# Substitutions in a minibinder against a Streptosporangiaceae toxin

The target was a toxin from Streptosporangiaceae, or possibly one domain of it.

Target sequence: MEVHKAALKHGIAHEDVVHATRGFLIAYPLAHEDEEGPRRELRLGPDRAGNLLETIVLYLDDGRELAIHAMPMRRKYRDLLRGGSRREHV

Starting binder sequence: MKKSAEEILKIVKEKYNKAYKAGQNPDEDSAFFLYAFVAAMASGMSIDEAMKMAGEVMDKFDEQ

This is the structural model for those sequences.
């Protein structure tokens, strides 16, 4: 996982961003169908201390994954964890 | 035909506003970065150059 400086602006350590993006519980696509550019993905996962983070990852055309956003998980995403829906079969 | 950070920020704001008016509710935490990255690539920048430019555009936006 590559981490862009934009992902660090909310005070989450680089290593915690890497931990949360690798060990995520849920990944959810953010793009609408007509959107141009790299695919965006919301990931909800724990930091090294077990605190849930929200992160956003871009899938670059050269195969790199780039974290561009990270912060403590906001309330608006809590229902994604409770719904029991998983993106295991797509 | 590479664009400046200021020129790209203008494009980003226009694109964000268009998406908002269309009812798409673009996510501010990622849409600005994505739009800046796409605009940088379209102006002829490499992936690495576009990553750097997207960061500069976001910094400039935060200054406003």
């Amino acid at each position: 996982m590559e981490v862009h400086k934009a992902a660090l602006k909310h005070g989450i350590a680089h290593e915690d961003v890497v931990h949360a993006t690798r060990g995520f519980l849920i990944a959810y696509p953010l793009a609408h169908e007509d959107e141009e550019g790299p695919r965006r993905e919301l990931r909800l996962g724990p930091d090294r201390a077990g605190n849930l983070l929200e992160t956003i990852v871009l899938y670059l055309d050269d195969g790199r994954e780039l974290a561009i956003h990270a912060m403590p998980m906001r309330r608006k995403y809590r229902d994604l964890l409770r719904g029991g829906s998983r993106r295991e079969h797509v | 035909m590479k664009k400046s950070a200021e020129e790209i920020l203008k494009i980003v704001k226009e694109k964000y506003n268009k998406a908002y008016k269309a009812g798409q509710n673009p996510d501010e935490d990622s849409a600005f970065f994505l739009y800046a990255f796409v605009a940088a690539m379209a102006s002829g920048m490499s992936i690495d150059e576009a990553m750097k430019m997207a960061g500069e555009v976001m910094d400039k936006f935060d200054e406003q």

Binding was never measured, and every structure and outcome here is a computed prediction.

## The binder's helices and the target's N-terminal region and strands

Trial 1 made Q24→E + D59→I in the starting binder, the initial working design. Q24 had grazed target H32, and D59 had formed a salt bridge with target K5. The pair gave a predicted loss. E24 found no steady partner, and I59 only brushed K5. Removing the charge pair was a plausible cause, though neither substitution was tested alone.

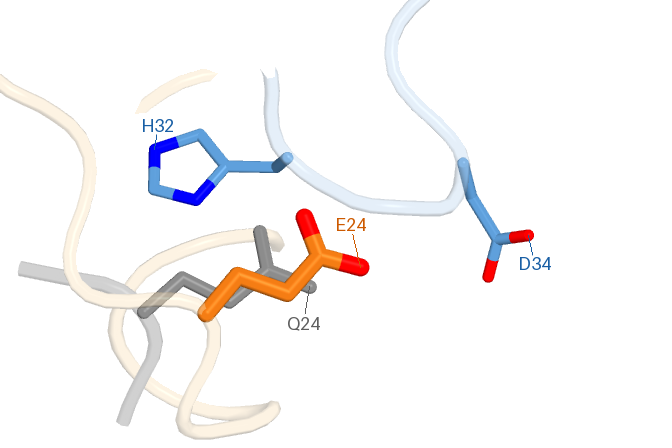
Q24→E with target H32 and D34, showing the old side chain in gray, the new one in orange and target residues in blue. In every panel, a dashed line is a polar contact in that particular model; only those that persist from model to model count as bonds in the text.

Trial 2 made L34→Y in helix 3, where leucine had rested against target E35, G37, P38 and R40. Predicted stability was about the same, and leucine stayed. Tyrosine reached target L58 and hydrogen-bonded to the P38 backbone, but left E35, while binder S30 lost its hydrogen bond to target R40. Contacts gained and lost may have cancelled out.

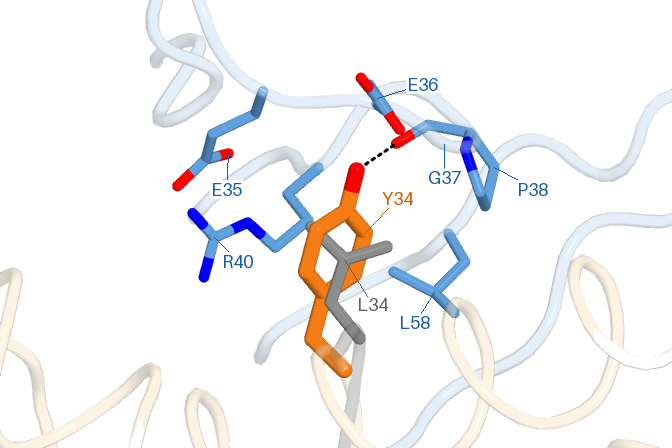
L34→Y among target E35, G37, P38, R40 and L58.

Trial 3 made G55→S in helix 4, at a glycine lightly touching target H4 and K5. This was predicted to destabilize the complex greatly. Serine hydrogen-bonded to H4 and pressed against K5, but binder F33 lost contact with target A6. Even a small side chain probably crowded the helix's close approach to the target.

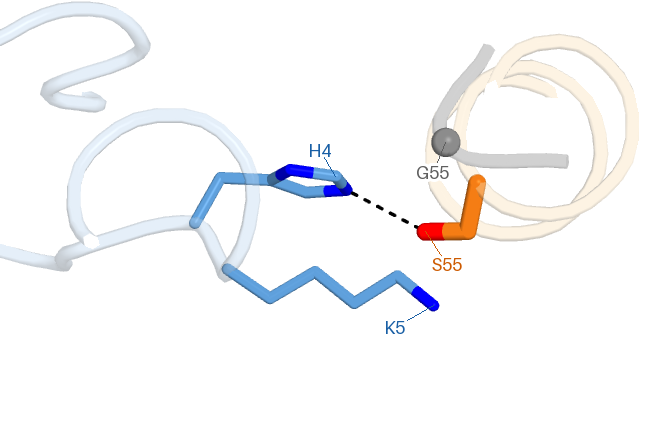
G55→S beside target H4 and K5.

Trial 4 combined M51→Q + D62→P in helix 4. M51 had lain against target L66 and made a backbone hydrogen bond with target H4, while binder D62 had paired with target K9. A predicted loss followed. Q51 kept both contacts, whereas P62 had no steady ones. A polar amide beside leucine, the missing salt bridge or proline's strain on the helix could each have contributed.

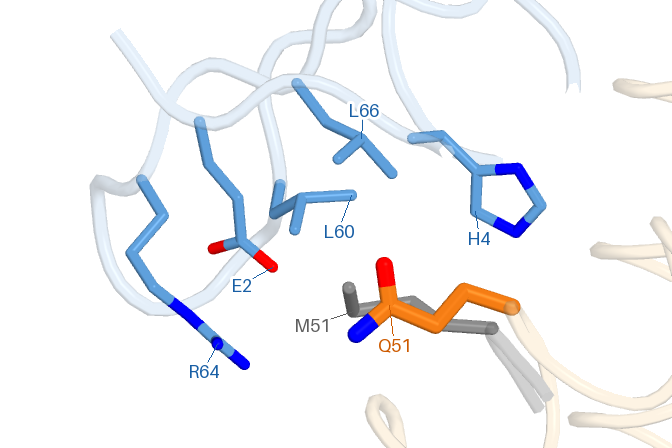
M51→Q with target E2, H4, R64 and L66.

Trial 5 made D29→T in helix 3, replacing an aspartate that touched target H69 and formed a salt bridge with target R74. The prediction was essentially unchanged, so D29 remained. Threonine kept only the H69 contact, suggesting that this salt bridge added little.

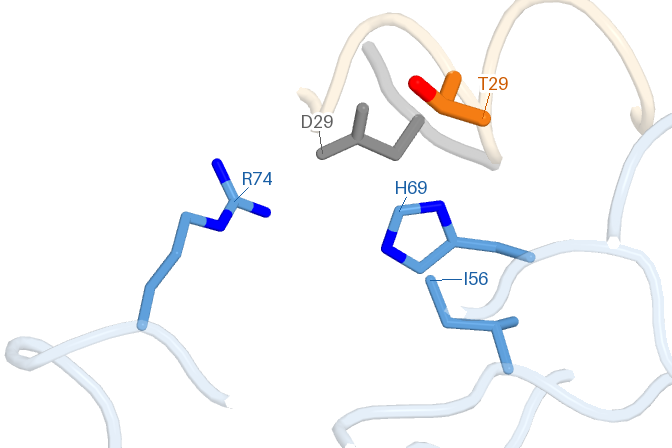
D29→T near target I56, H69 and R74.

Trial 6 paired Q24→H + M51→N. Q24 had skimmed target H32, and M51 had engaged target H4 and L66. The predicted loss was large. The binder could not be placed reliably, leaving no contacts to interpret. Asparagine may have been too short and polar to stand in for methionine, but a role for binder H24 could not be excluded.

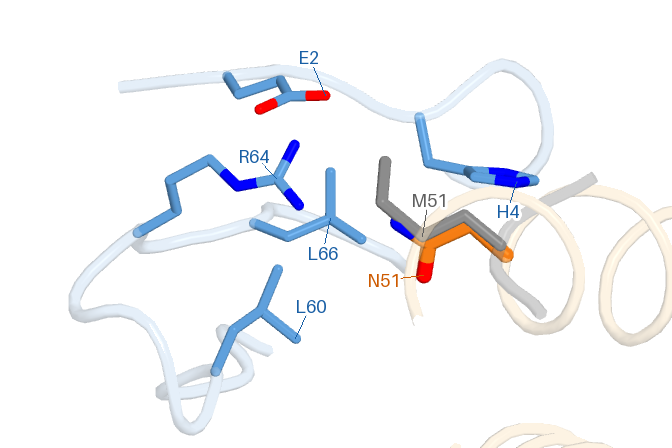
M51→N with target H4, L60, R64 and L66.

## The target's acidic loop and the edges of the interface

Trial 7 made D27→A + V38→R. D27, in a loop, had loosely touched target R40, I56, R74 and Y77, and V38, in helix 3, had leaned on target E36. Together the substitutions were predicted to destabilize the complex severely. A27 had no steady contact, while R38 formed a salt bridge with target D34 and a hydrogen bond to the E36 backbone. These bonds apparently failed to offset losses elsewhere, including the salt bridge from binder K15 to target E36.

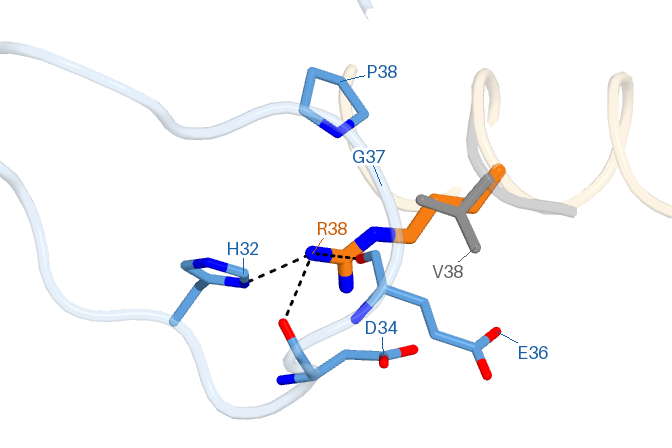
V38→R alongside target D34, E36, G37 and P38.

Trial 8 made N17→P + D62→E. N17, in helix 2, had lacked a steady target contact, and binder D62 had formed a salt bridge with target K9. The result was a large predicted gain, and both substitutions entered the working design. P17 only brushed target E33, as E62 did K9. However, binder K18 now met target E33, and binder D27 hydrogen-bonded to target H10 and H69. Proline may have stiffened the start of helix 2 and positioned its neighbors, though its effect was not separated from that of E62.

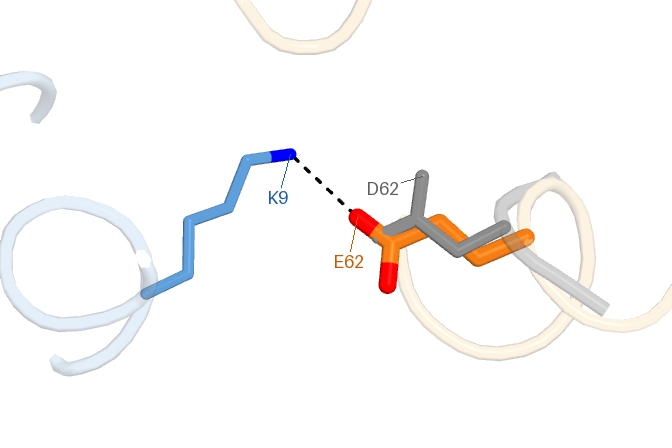
Binder D62→E beside target K9.

Trial 9 combined K18→L + G55→M + E62→R. K18 had touched target E33 and shared a backbone hydrogen bond with it, G55 had grazed target H4 and K5, and E62 had skimmed target K9. A large predicted loss resulted. L18 preserved the E33 contacts and M55 pressed against target H4, K5 and A6, but R62 had no steady partner and binder D59 lost its salt bridge to K5. Crowding at position 55 would agree with trial 3, and arginine near K9 may have added repulsion.

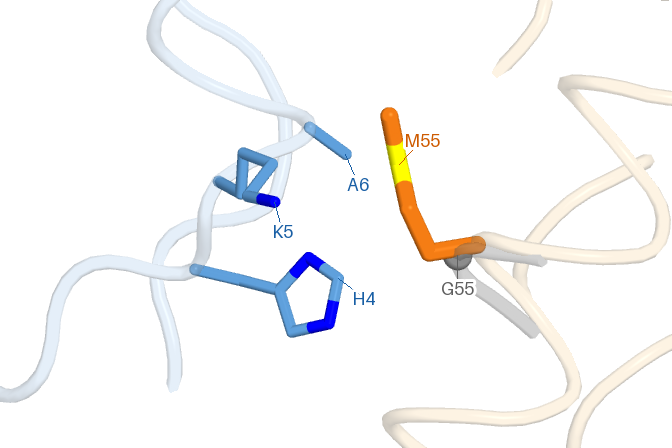
G55→M with target H4, K5 and A6.

Trial 10 made M1→S at the binder's N-terminus, which had no steady contact with the target. It was predicted to stabilize the complex and was carried forward. Serine also stayed clear of the target, although binder Y35 gained a contact with target D34. The contacts offered no direct explanation.

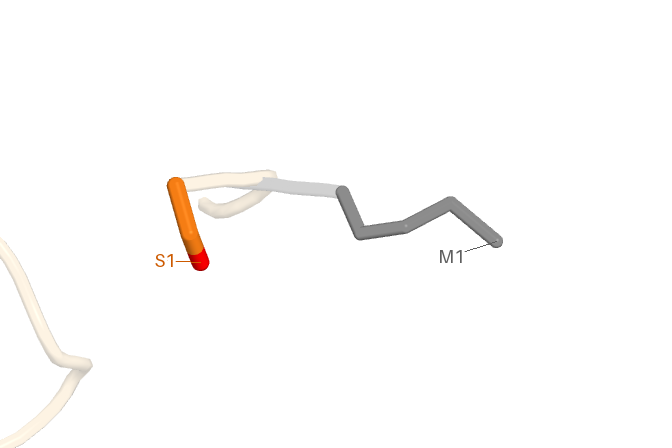
M1→S with the old binder laid onto the new pose and no target residue near enough to draw.

## The target's strands and their flanking loops

Trial 11 made I47→Y in helix 4, where isoleucine had sat against target D62. The substitution brought a large predicted loss. Tyrosine reached target L60 and hydrogen-bonded to target D61, while binder L34 lost contact with target G37. The bulkier ring may have disturbed how the helices sat on the target.

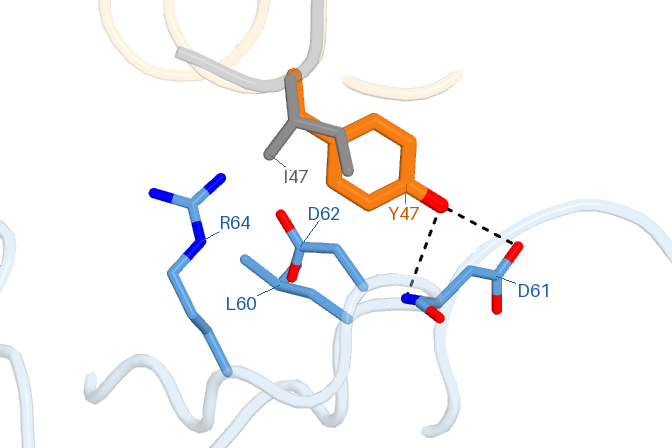
I47→Y among target L60, D61, D62 and R64.

Trial 12 combined D27→Y + Y35→A + M51→K. D27 had hydrogen-bonded to target H10 and H69 and touched target M71, Y35 had rested on target D34, and M51 had contacted target H4 and L66. The set gave a predicted gain and joined the working design. Y27 lay against target H10, M71 and R74, with a backbone hydrogen bond to R74. A35 just reached target E35, and binder Y16 and K18 gained contacts with the acidic loop. K51 kept methionine's contacts and added a salt bridge to target E2, despite the like charge of target R64 nearby. Broader packing, more room for the loop and the new charge pair were all plausible contributors.

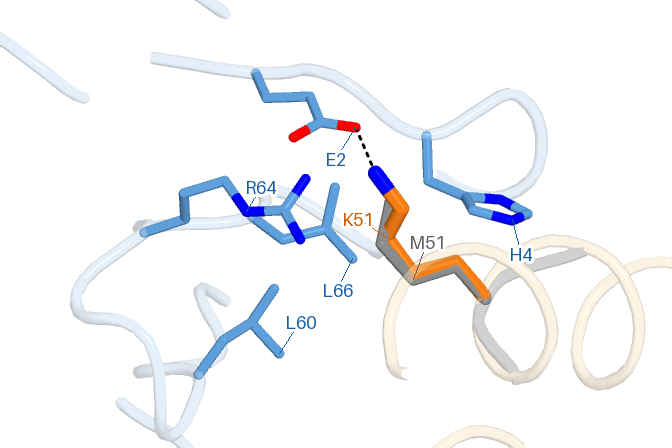
M51→K with target E2, H4, R64 and L66.

Trial 13 made K15→R + A19→G + D59→E. K15, in helix 1, had no steady contact by then. A19, in helix 2, had made a backbone hydrogen bond with target D34, and D59 had paired with target K5. These changes were predicted to destabilize the complex strongly. E59 kept the salt bridge, but neither R15 nor G19 held the target, and binder Y16 and K18 lost contacts with the acidic loop. Glycine's flexibility may have loosened helix 2.

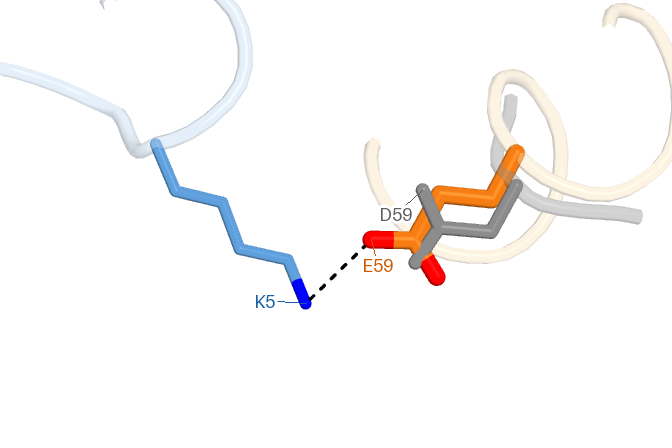
D59→E beside target K5.

Trial 14 made K51→Y, replacing the lysine that paired with target E2 and contacted target H4 and L66. There was a large predicted loss. Tyrosine retained H4 and L66 but exchanged the E2 salt bridge for a hydrogen bond, and binder K18 lost hold of target D34. Taken with the earlier variants, this suggested that the site preferred a long, flexible chain to a rigid ring or an amide.

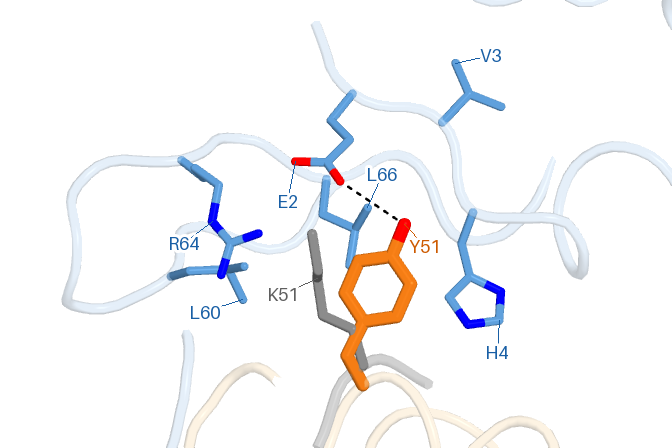
K51→Y among target E2, V3, H4, R64 and L66.

Trial 15 made S30→A in helix 3. Serine had hydrogen-bonded to target R40 and nestled against target I56 and I68. Alanine was predicted to destabilize the complex. Of those contacts it kept only I56, so the hydroxyl's bond to R40 probably mattered.

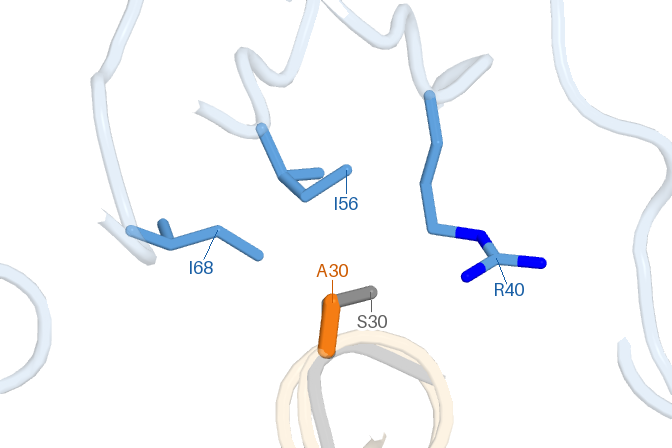
S30→A with target R40, I56 and I68.

Trial 16 combined Y27→N + L34→F + K51→F. Y27 had touched target H10, M71 and R74; L34 had met target E35, P38, R40 and L58; and K51 had engaged target E2, H4 and L66. The combination produced a large predicted loss. No trustworthy arrangement of the complex emerged, so contacts could not explain it, although a poorly tolerated ring at position 51 would echo trial 14.

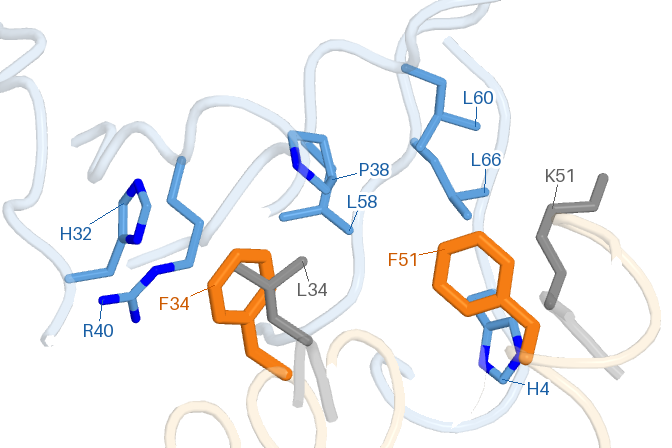
L34→F + K51→F with target H4, P38, R40, L58 and L66.

## The whole interface

The best design came from trial 12 and carried M1→S + N17→P + D27→Y + Y35→A + M51→K + D62→E. It showed a large predicted gain over the start, and its interface was modelled with confidence.

Final binder sequence: SKKSAEEILKIVKEKYPKAYKAGQNPYEDSAFFLAAFVAAMASGMSIDEAKKMAGEVMDKFEEQ

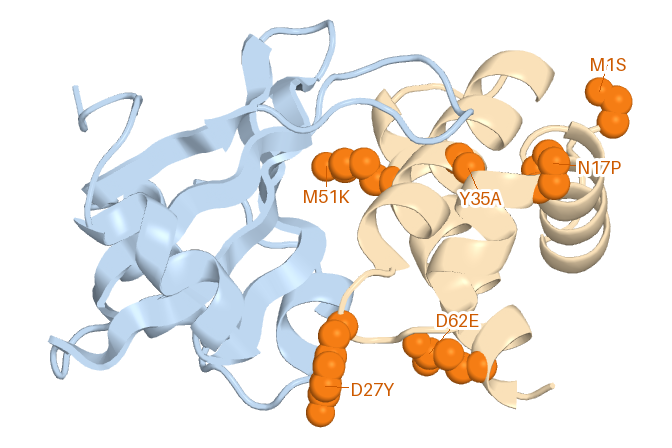
The final complex, with the target in pale blue, the binder in pale orange and side chains that differ from the start as orange spheres.

The predictions favored a binder with a hydrophobic face on helix 3. There, F33 covered target H4, A6, L58 and I68, while L34 and F37 met target P38 and the adjoining strands, though neither phenylalanine was varied. Single substitutions supported a small hydroxyl at binder position 30 for target R40, isoleucine over tyrosine at 47, and glycine at 55.

Mostly through combined changes, the predictions also favored an aromatic ring at binder position 27, a long, flexible lysine at 51 between target E2 and L66, and binder P17, A19 and A35 near the acidic loop. Acidic side chains at binder positions 28, 29, 48, 59 and 62 paired with target lysines and arginines, although the charge at 29 appeared dispensable when tested.

The predictions argued against a side chain at binder position 55, rings at 47 or 51 and removal of the hydroxyl at 30. With less certainty, they disfavored amides at 51, glycine at 19 and arginine at 38. A new hydrogen bond or salt bridge was a poor guide by itself, since several variants gained one, lost contacts elsewhere and were predicted to destabilize the complex.